# Substitutions in a minibinder against ribosomal protein L29

The target is bacterial 50S ribosomal protein L29.

Target sequence: MTKYERALLLGLAEEVILHLRTRLAEIENLHPRESALGIATFQQRLRNIEALLDCVKRDGERAV

Starting binder: SEEEEEEESEEELEERLERFFNTGNKLIDLVLELIRAAAEGDREAVEDLLDQVGDALEEFAEATEYDVDEPTNYLSEFKKLLKARS

Structure prediction before any mutation:
């Protein structure tokens, strides 16, 4: 894949993750008790992906 | 009386939330695989995962009643880019 294509793909990943984060925040507001069991793991997974994206972006910067 | 709750009980709400987390976790799994395939430059894996992400987005929308237009449009544009380049 080209560097440009890779950057666009990471943008897709970010868009999906932002969508999930937004929906999670809505569920926490509407149903805080009912959602509590699923939230902690889901939030940790989102944080893990965001950290992975940072790592991948740094590799792209080093491609010079 | 005013909130049309005849069929949406606490049990139904809990089932909807379970569907949200199940389908959302599937999306997370696929996104993780997609990021790793992109980092490795594995174009075939990326193309297969894009199809799977599309299917998982549809499952999420059906299960949760949330639309997925924004990520679906992004996915469609990216697939067109890959097709034009190959």
């Amino acid at each position: 894949m080209t560097k440009y294509e890779r950057a666009l793909l990471l943008g897709l990943a970010e868009e999906v993750i932002l969508h999930l984060r937004t929906r999670l925040a809505e569920i926490e507001n509407l149903h805080p008790r009912e959602s509590a069991l699923g939230i902690a793991t889901f939030q940790q997974r989102l944080r893990n992906i965001e950290a992975l994206l940072d790592c991948v972006k740094r590799d792209g910067e080093r491609a010079v | 009386s005013e909130e049309e709750e005849e069929e949406e009980s606490e049990e139904e709400l809990e089932e909807r939330l379970e569907r949200f987390f199940n389908t959302g976790n599937k999306l997370i799994d696929l996104v993780l695989e997609l990021i790793r395939a992109a980092a490795e430059g594995d174009r075939e894996a990326v193309e297969d995962l894009l199809d799977q992400v599309g299917d998982a987005l549809e499952e999420f929308a059906e299960a949760t009643e949330y639309d997925v237009d924004e990520p679906t449009n992004y996915l469609s544009e990216f697939k067109k880019l890959l097709k034009a380049r190959s």

All structures and changes in binding described here are predictions, and none comes from an experiment.

Variant 1. The starting binder, the first template, receives Ile28 to Lys and Asp29 to Glu in helix 1. Ile28 lies against target Phe42, Arg45, Leu46 and Ile49, and Asp29 forms a salt bridge with that arginine. Computed binding goes down sharply. The variant cannot be placed reliably on the target, so its contacts are unknown. A lysine among hydrophobic side chains and beside a positive arginine is a plausible cause, although Glu29 may contribute.

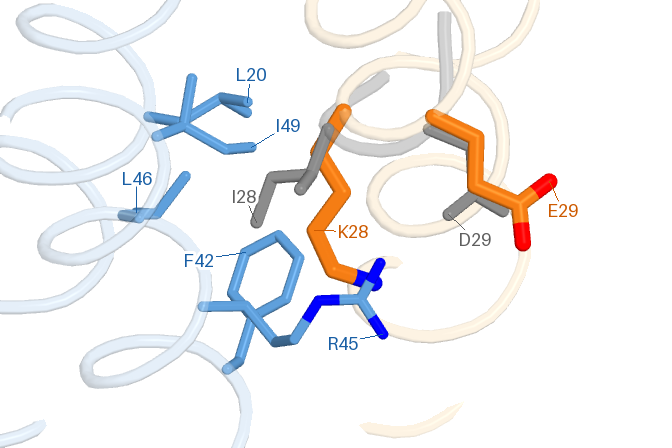
Ile28 to Lys and Asp29 to Glu near target Phe42, Arg45 and Ile49, with old side chains gray, new ones orange and target residues blue. These views use one predicted model apiece and draw its polar contacts as dashes; the description keeps to bonds found in a majority of the models.

Variant 2. Leu34 to Lys and Ala39 to Lys alter helix 1 residues that touch target Leu9 and Val56, respectively. The pair is expected to reduce affinity greatly. Both lysines keep those partners, and Lys34 also reaches target Leu12, so the contacts alone do not explain the drop. The likely cost is partly stripping water from charged groups beside nonpolar surface.

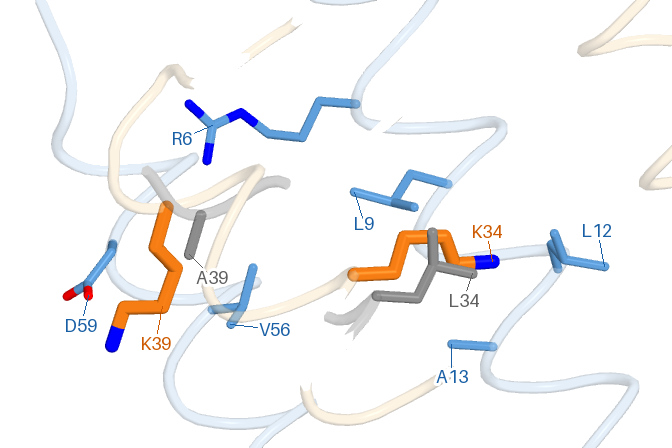
Leu34 to Lys and Ala39 to Lys, with target Leu9, Leu12 and Val56.

Variant 3. Leu27 to Ile in helix 1 accompanies Phe60 to Ala in helix 2. Both original residues contact target Leu20, and Phe60 also meets target Arg23. This is a poorer predicted binder. Ile27 retains its partner, whereas Ala60 has no stable contact. Removing the large ring probably leaves this patch of the target poorly covered.

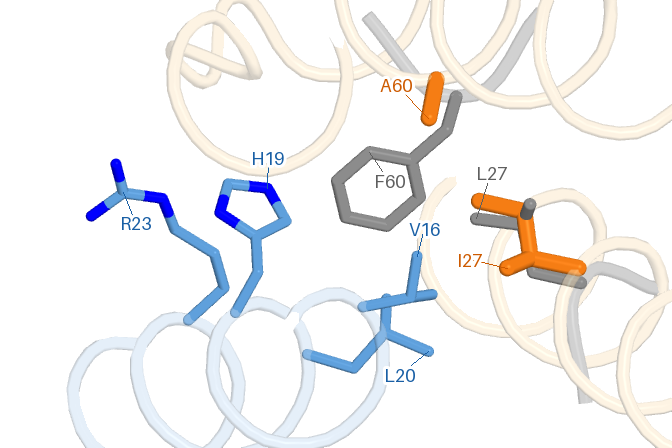
Leu27 to Ile and Phe60 to Ala, with target Val16, His19, Leu20 and Arg23.

Variant 4. Helix 1 takes Leu13 to Tyr and Phe21 to Met. Leu13 touches target His31 and Glu34, while Phe21 sits among target Leu24, Ser35, Gly38, Ile39 and Phe42. Computed binding is about the same, and the template stays. Tyr13 rests on target Ile27 and His31, and Met21 keeps target Gly38, Ile39 and Phe42. Flexible, nonpolar methionine seems able to fill much of the space the ring leaves.

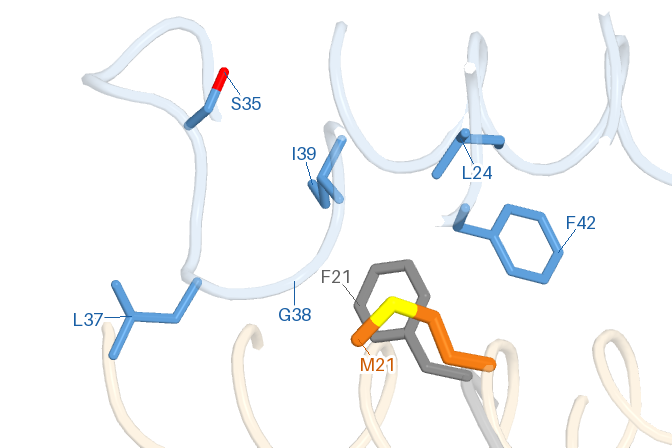
Phe21 to Met, with target Leu24, Gly38, Ile39 and Phe42.

Variant 5. Asn25 to Ser in helix 1 is paired with Leu82 to Val in helix 3. Asn25 touches target Phe42 and hydrogen-bonds to target Arg45, and Leu82 contacts target Glu5. The substitutions are predicted to be tolerated, without a gain. Ser25 touches the arginine but makes no hydrogen bond to it, and Val82 has no lasting contact, which suggests that the lost interactions are dispensable.

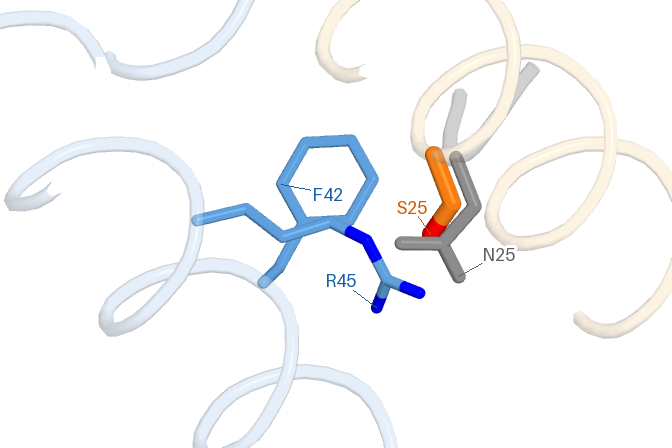
Asn25 to Ser, with target Phe42 and Arg45.

Variant 6. Leu32 to Thr changes a helix 1 residue lying on target Ile49, and Phe78 to Tyr a helix 3 residue lying on target Glu5, Leu8 and Leu9. The pair is expected to enhance affinity, and this variant becomes the template. Thr32 only grazes target Ile49 and Leu52, while Tyr78 stays on target Glu5 and Leu9. Binder Ile35 now reaches target Ile49, and binder Leu50 reaches target Leu9. A smaller residue at 32 may let its neighbours settle, or the tyrosine hydroxyl may suit the polar surroundings of the glutamate; the two effects cannot be separated.

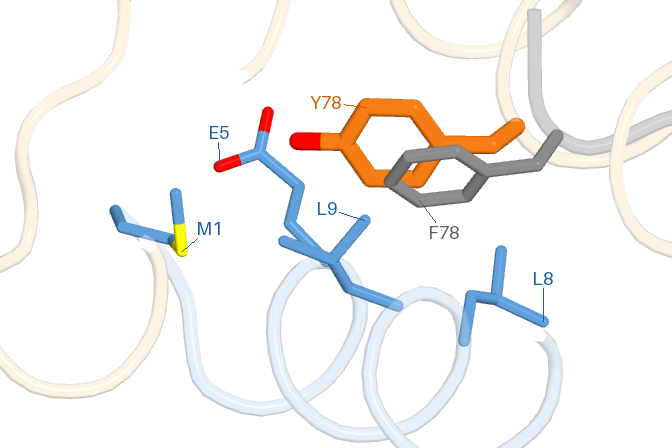
Phe78 to Tyr, with target Met1, Glu5, Leu8 and Leu9.

Variant 7. The substitutions are Ile28 to Thr and Phe60 to Trp. In the template, Ile28 contacts target Phe42, Arg45 and Leu46, and Phe60 contacts target Leu20 and Arg23. Predicted affinity hardly moves, and neither is kept. Thr28 hydrogen-bonds to target Arg45 and touches target Phe42 and Ile49. Trp60 preserves the old ring's contacts and adds a hydrogen bond to target His19. These polar gains may offset packing lost at binder Val31 and Ile35.

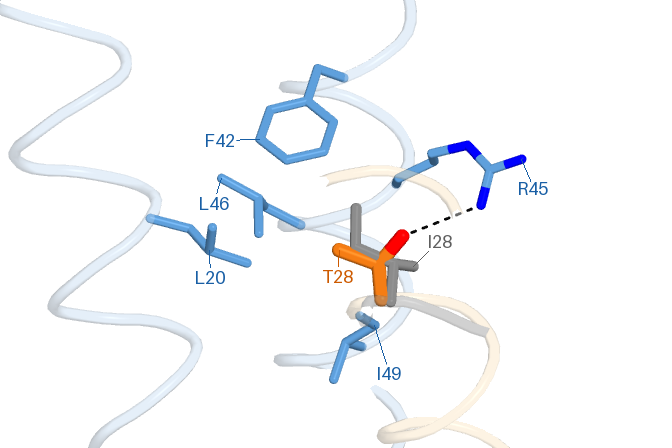
Ile28 to Thr, with target Phe42, Arg45, Leu46 and Ile49.

Variant 8. Leu13 to His and Leu27 to Phe replace one leucine facing target His31 and Glu34 and another facing target Val16 and Leu20. The result is a comparable predicted binder, leaving the template unchanged. His13 hydrogen-bonds to target His31, and Phe27 lies over target Ala13, Val16 and Ile17. The ring apparently trades one nonpolar patch for another.

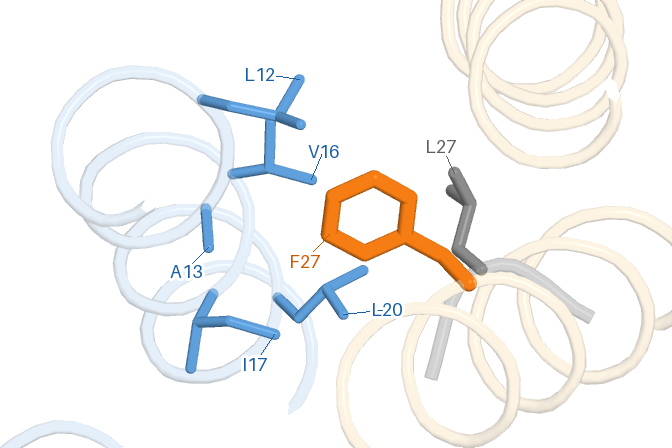
Leu27 to Phe, with target Ala13, Val16, Ile17 and Leu20.

Variant 9. Glu8 to Tyr affects a loop residue that just brushes target His31, and Ile28 to Glu the residue against target Phe42, Arg45 and Leu46. Computed binding is essentially level, and the template stays. Tyr8 has no stable contact. Glu28 keeps the isoleucine's partners, adds target Ile49 and forms a salt bridge with target Arg45. That pairing may repay the cost of burying a charge, which the lysine of variant 1 could not do.

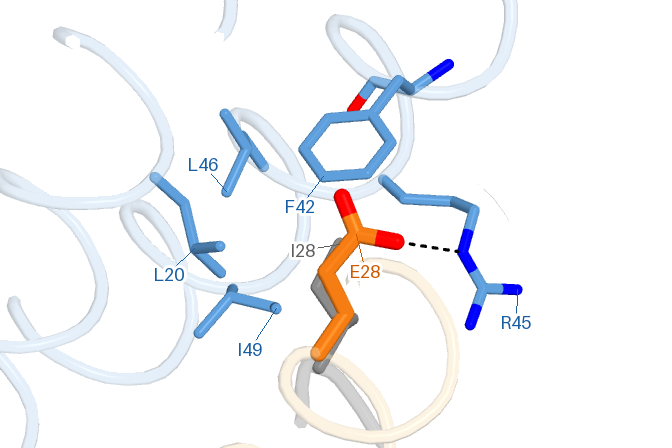
Ile28 to Glu, with target Phe42, Arg45, Leu46 and Ile49.

Variant 10. Glu5 to Leu, in a binder loop with no steady hold on the target, comes with Ile35 to Leu in helix 1. Ile35 sits among target Ala13, Ile49, Leu52, Leu53 and Val56. Computed binding goes up, and both substitutions join Thr32 and Tyr78 in the template. Binder Leu5 likewise has no steady partner, while Leu35 contacts target Ala13, Leu52 and Leu53. Binder Phe21, Ile28 and Tyr74 gain target Leu24, Leu20 and Leu8, respectively. Leucine at 35 may seat the helix better, since it branches farther from the backbone than isoleucine, but a contribution from position 5 cannot be excluded.

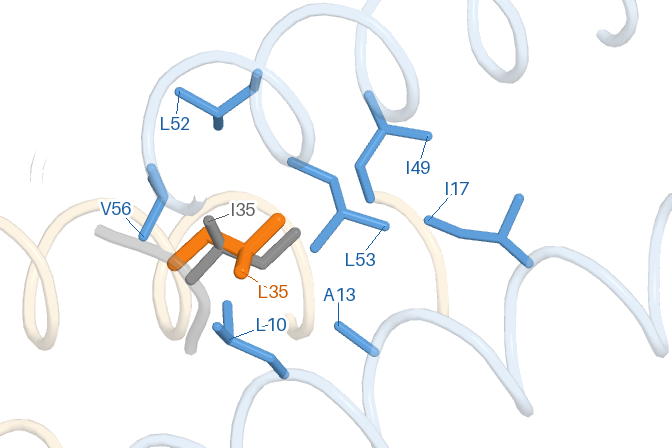
Ile35 to Leu, with target Ala13, Ile49, Leu52, Leu53 and Val56.

Variant 11. Phe60 to Leu is combined with Pro71 to Leu in helix 3. Phe60 now lies on target His19 and Leu20, and Pro71 on target Glu15 and Val16. The combination is computed to be unfavorable. Leu60 scarcely reaches the ring's partners, whereas Leu71 keeps the proline's and adds target His19. As in variant 3, losing the ring is a likely cost, and the proline's rigidity near the start of its helix may matter too.

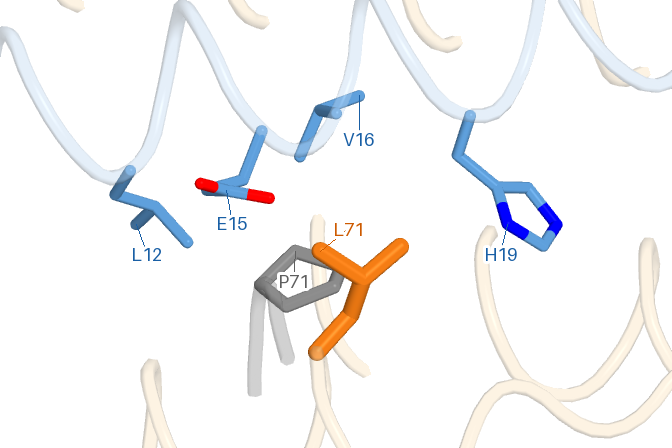
Pro71 to Leu, with target Leu12, Glu15, Val16 and His19.

Variant 12. Thr32 to Ile is made together with Leu50 to Ala in helix 2. Thr32 lightly touches target Ile49 and Leu52, and Leu50 rests on target Leu9. The pair is expected to reduce affinity. Ile32 packs more fully against both of its neighbours, but Ala50 loses hold of the target. Uncovering target Leu9, or loosening the binder's own core, may outweigh the added packing, which may itself bring no benefit.

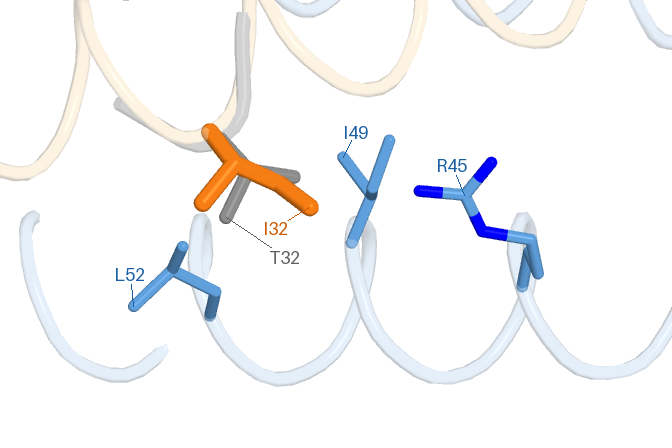
Thr32 to Ile, with target Arg45, Ile49 and Leu52.

Variant 13. Val31 to Phe enlarges a helix 1 residue set between target Ala13, Val16 and Ile49, while Phe60 to Gln replaces the ring on target His19 and Leu20. Computed binding goes down. Phe31 exchanges target Ile49 for Leu12, and Gln60 hydrogen-bonds to target His19 but leaves Leu20. A hydrogen bond probably cannot replace the aromatic packing, and the bulk at 31 may also shift the helix.

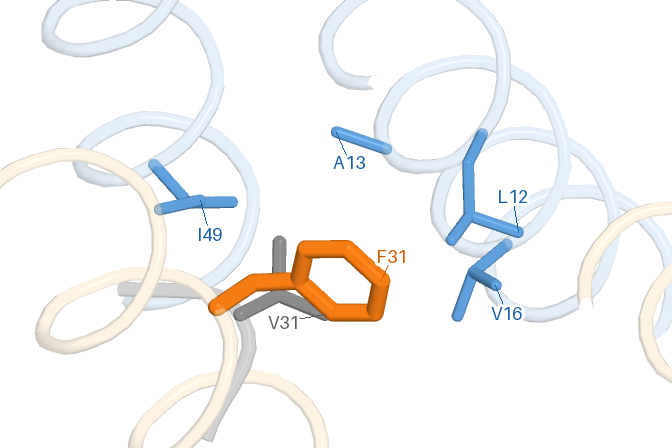
Val31 to Phe, with target Leu12, Ala13, Val16 and Ile49.

Variant 14. This variant carries Leu35 to Val and Tyr78 to Ile. Leu35 contacts target Ala13, Leu52 and Leu53, and Tyr78 covers target Glu5, Leu8 and Leu9. The pair is predicted to be tolerated but is not carried forward. Val35 meets target Leu10, Leu52, Leu53 and Val56, and Ile78 meets target Leu8, Leu9 and Leu12. Both leucine-rich patches appear to accept hydrophobic side chains of differing shapes.

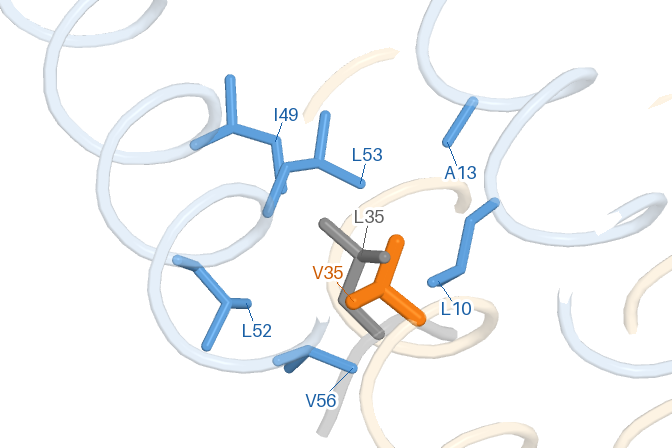
Leu35 to Val, with target Leu10, Leu52, Leu53 and Val56.

Variant 15. Tyr74 to His and Leu81 to Tyr both fall in helix 3. Tyr74 spans target Leu8, Gly11, Leu12 and Glu15, and Leu81 touches target Tyr4, Glu5 and Leu8. The variant is a poorer predicted binder. Tyr81 keeps the same partners. His74 hydrogen-bonds to the backbone of target Leu8 and Leu12 but packs only against Gly11 and Leu12. Glycine leaves a hollow in the target helix, which the smaller, more polar ring probably fills less well.

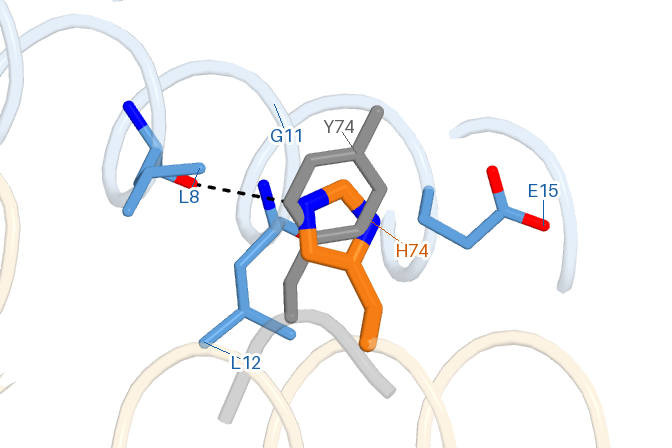
Tyr74 to His, with target Leu8, Gly11, Leu12 and Glu15.

Variant 16. Pro71 to Ala and Tyr78 to Gln alter the proline on target Glu15 and Val16 and the ring on target Glu5, Leu8 and Leu9. Together they are predicted to be severely damaging. Ala71 only skims target Glu15, Gln78 retains just target Leu8, and binder Tyr74 and Glu77 lose that leucine. With less nonpolar surface at both positions, helix 3 seems to lose much of its grip.

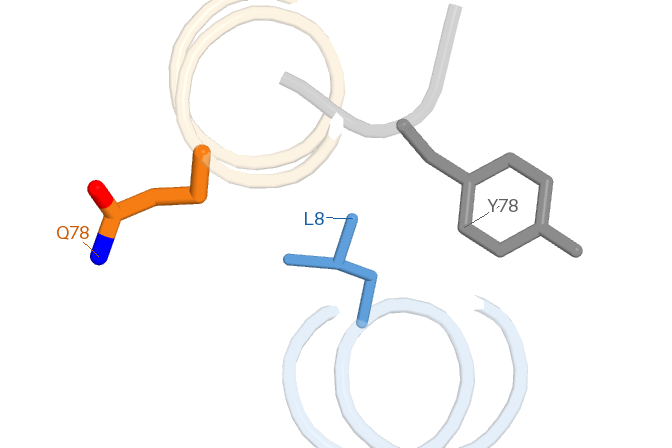
Tyr78 to Gln beside target Leu8, with the old binder superimposed on the new pose.

Variant 17. Leu35 to Glu is paired with Glu70 to Asn in helix 3. Leu35 lies among target Ala13, Leu52 and Leu53, while Glu70 sits against the like-charged target Glu15. Computed binding falls steeply. Glu35 keeps only target Leu53, Asn70 has no stable contact, and binder Asp67 and Pro71 lose their partners. Unlike Glu28 in variant 9, Glu35 finds no salt bridge, so an unpaired charge among leucines probably outweighs any relief of repulsion at 70.

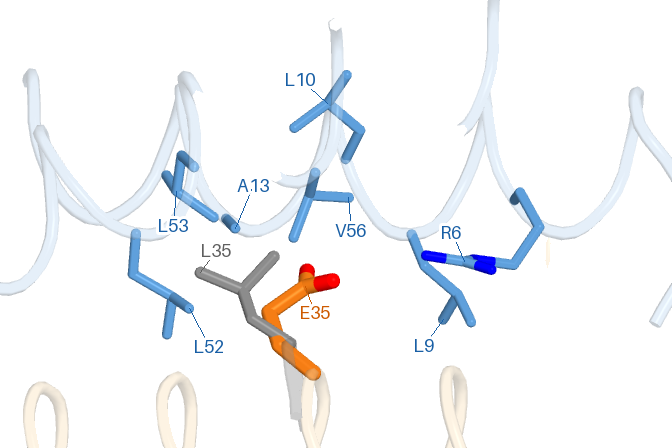
Leu35 to Glu, with target Leu10, Ala13, Leu52 and Leu53.

Variant 18. Asn25 to Gln accompanies Asp67 to Arg in the loop before helix 3. Asn25 touches target Phe42 and hydrogen-bonds to target Arg45, and Asp67 makes a backbone hydrogen bond to target His19. Expected affinity is about unchanged, and the template stays. Gln25 preserves the bond to the arginine, presumably because it offers the same amide group. Arg67 makes only glancing contact with the histidine, suggesting that the loop's hydrogen bond is not essential.

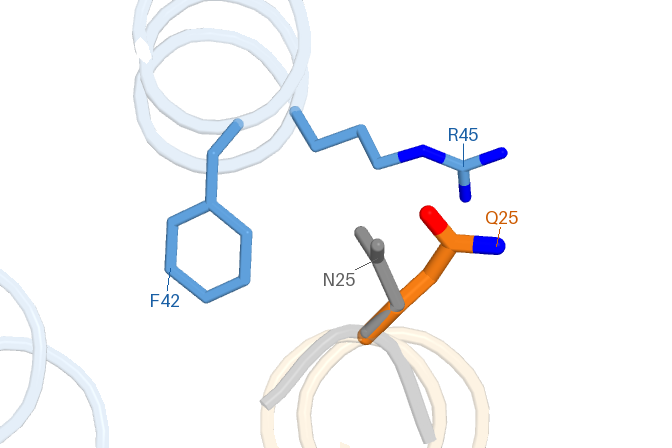
Asn25 to Gln, with target Phe42 and Arg45.

The best design overall is variant 10, a far better predicted binder than the start, with a confidently modelled interface. It carries Glu5 to Leu, Leu32 to Thr, Ile35 to Leu and Phe78 to Tyr.

Final binder: SEEELEEESEEELEERLERFFNTGNKLIDLVTELLRAAAEGDREAVEDLLDQVGDALEEFAEATEYDVDEPTNYLSEYKKLLKARS

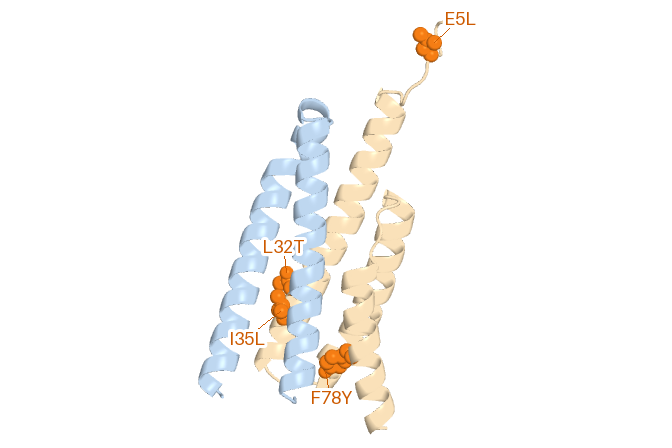
The final complex, with the target pale blue, the binder pale orange and side chains that differ from the start as orange spheres.

The predictions favor broad hydrophobic coverage of the target's helices, although each positional preference is inferred from paired substitutions. In binder helix 1, Leu17, Phe20, Phe21, Leu27, Ile28, Val31 and Leu35 provide that surface. Position 35 suits an aliphatic residue against target Leu52 and Leu53, and the best design pairs leucine there with a small threonine at 32. Position 28 also accepts threonine or glutamate, both able to bond with target Arg45, while binder positions 13, 25 and 67 appear permissive.

In helices 2 and 3, the predictions favor an aromatic ring at 60 over target His19 and Leu20, leucine at 50 against target Leu9, proline at 71, tyrosine at 74 over target Gly11, and tyrosine or a hydrophobic residue such as isoleucine at 78. They argue against small or strongly polar replacements at these positions, and possibly against extra bulk at 31. Some of the largest computed losses accompany charges placed against nonpolar target surface without a partner, so lysine at binder positions 28, 34 or 39 and glutamate at 35 are best avoided.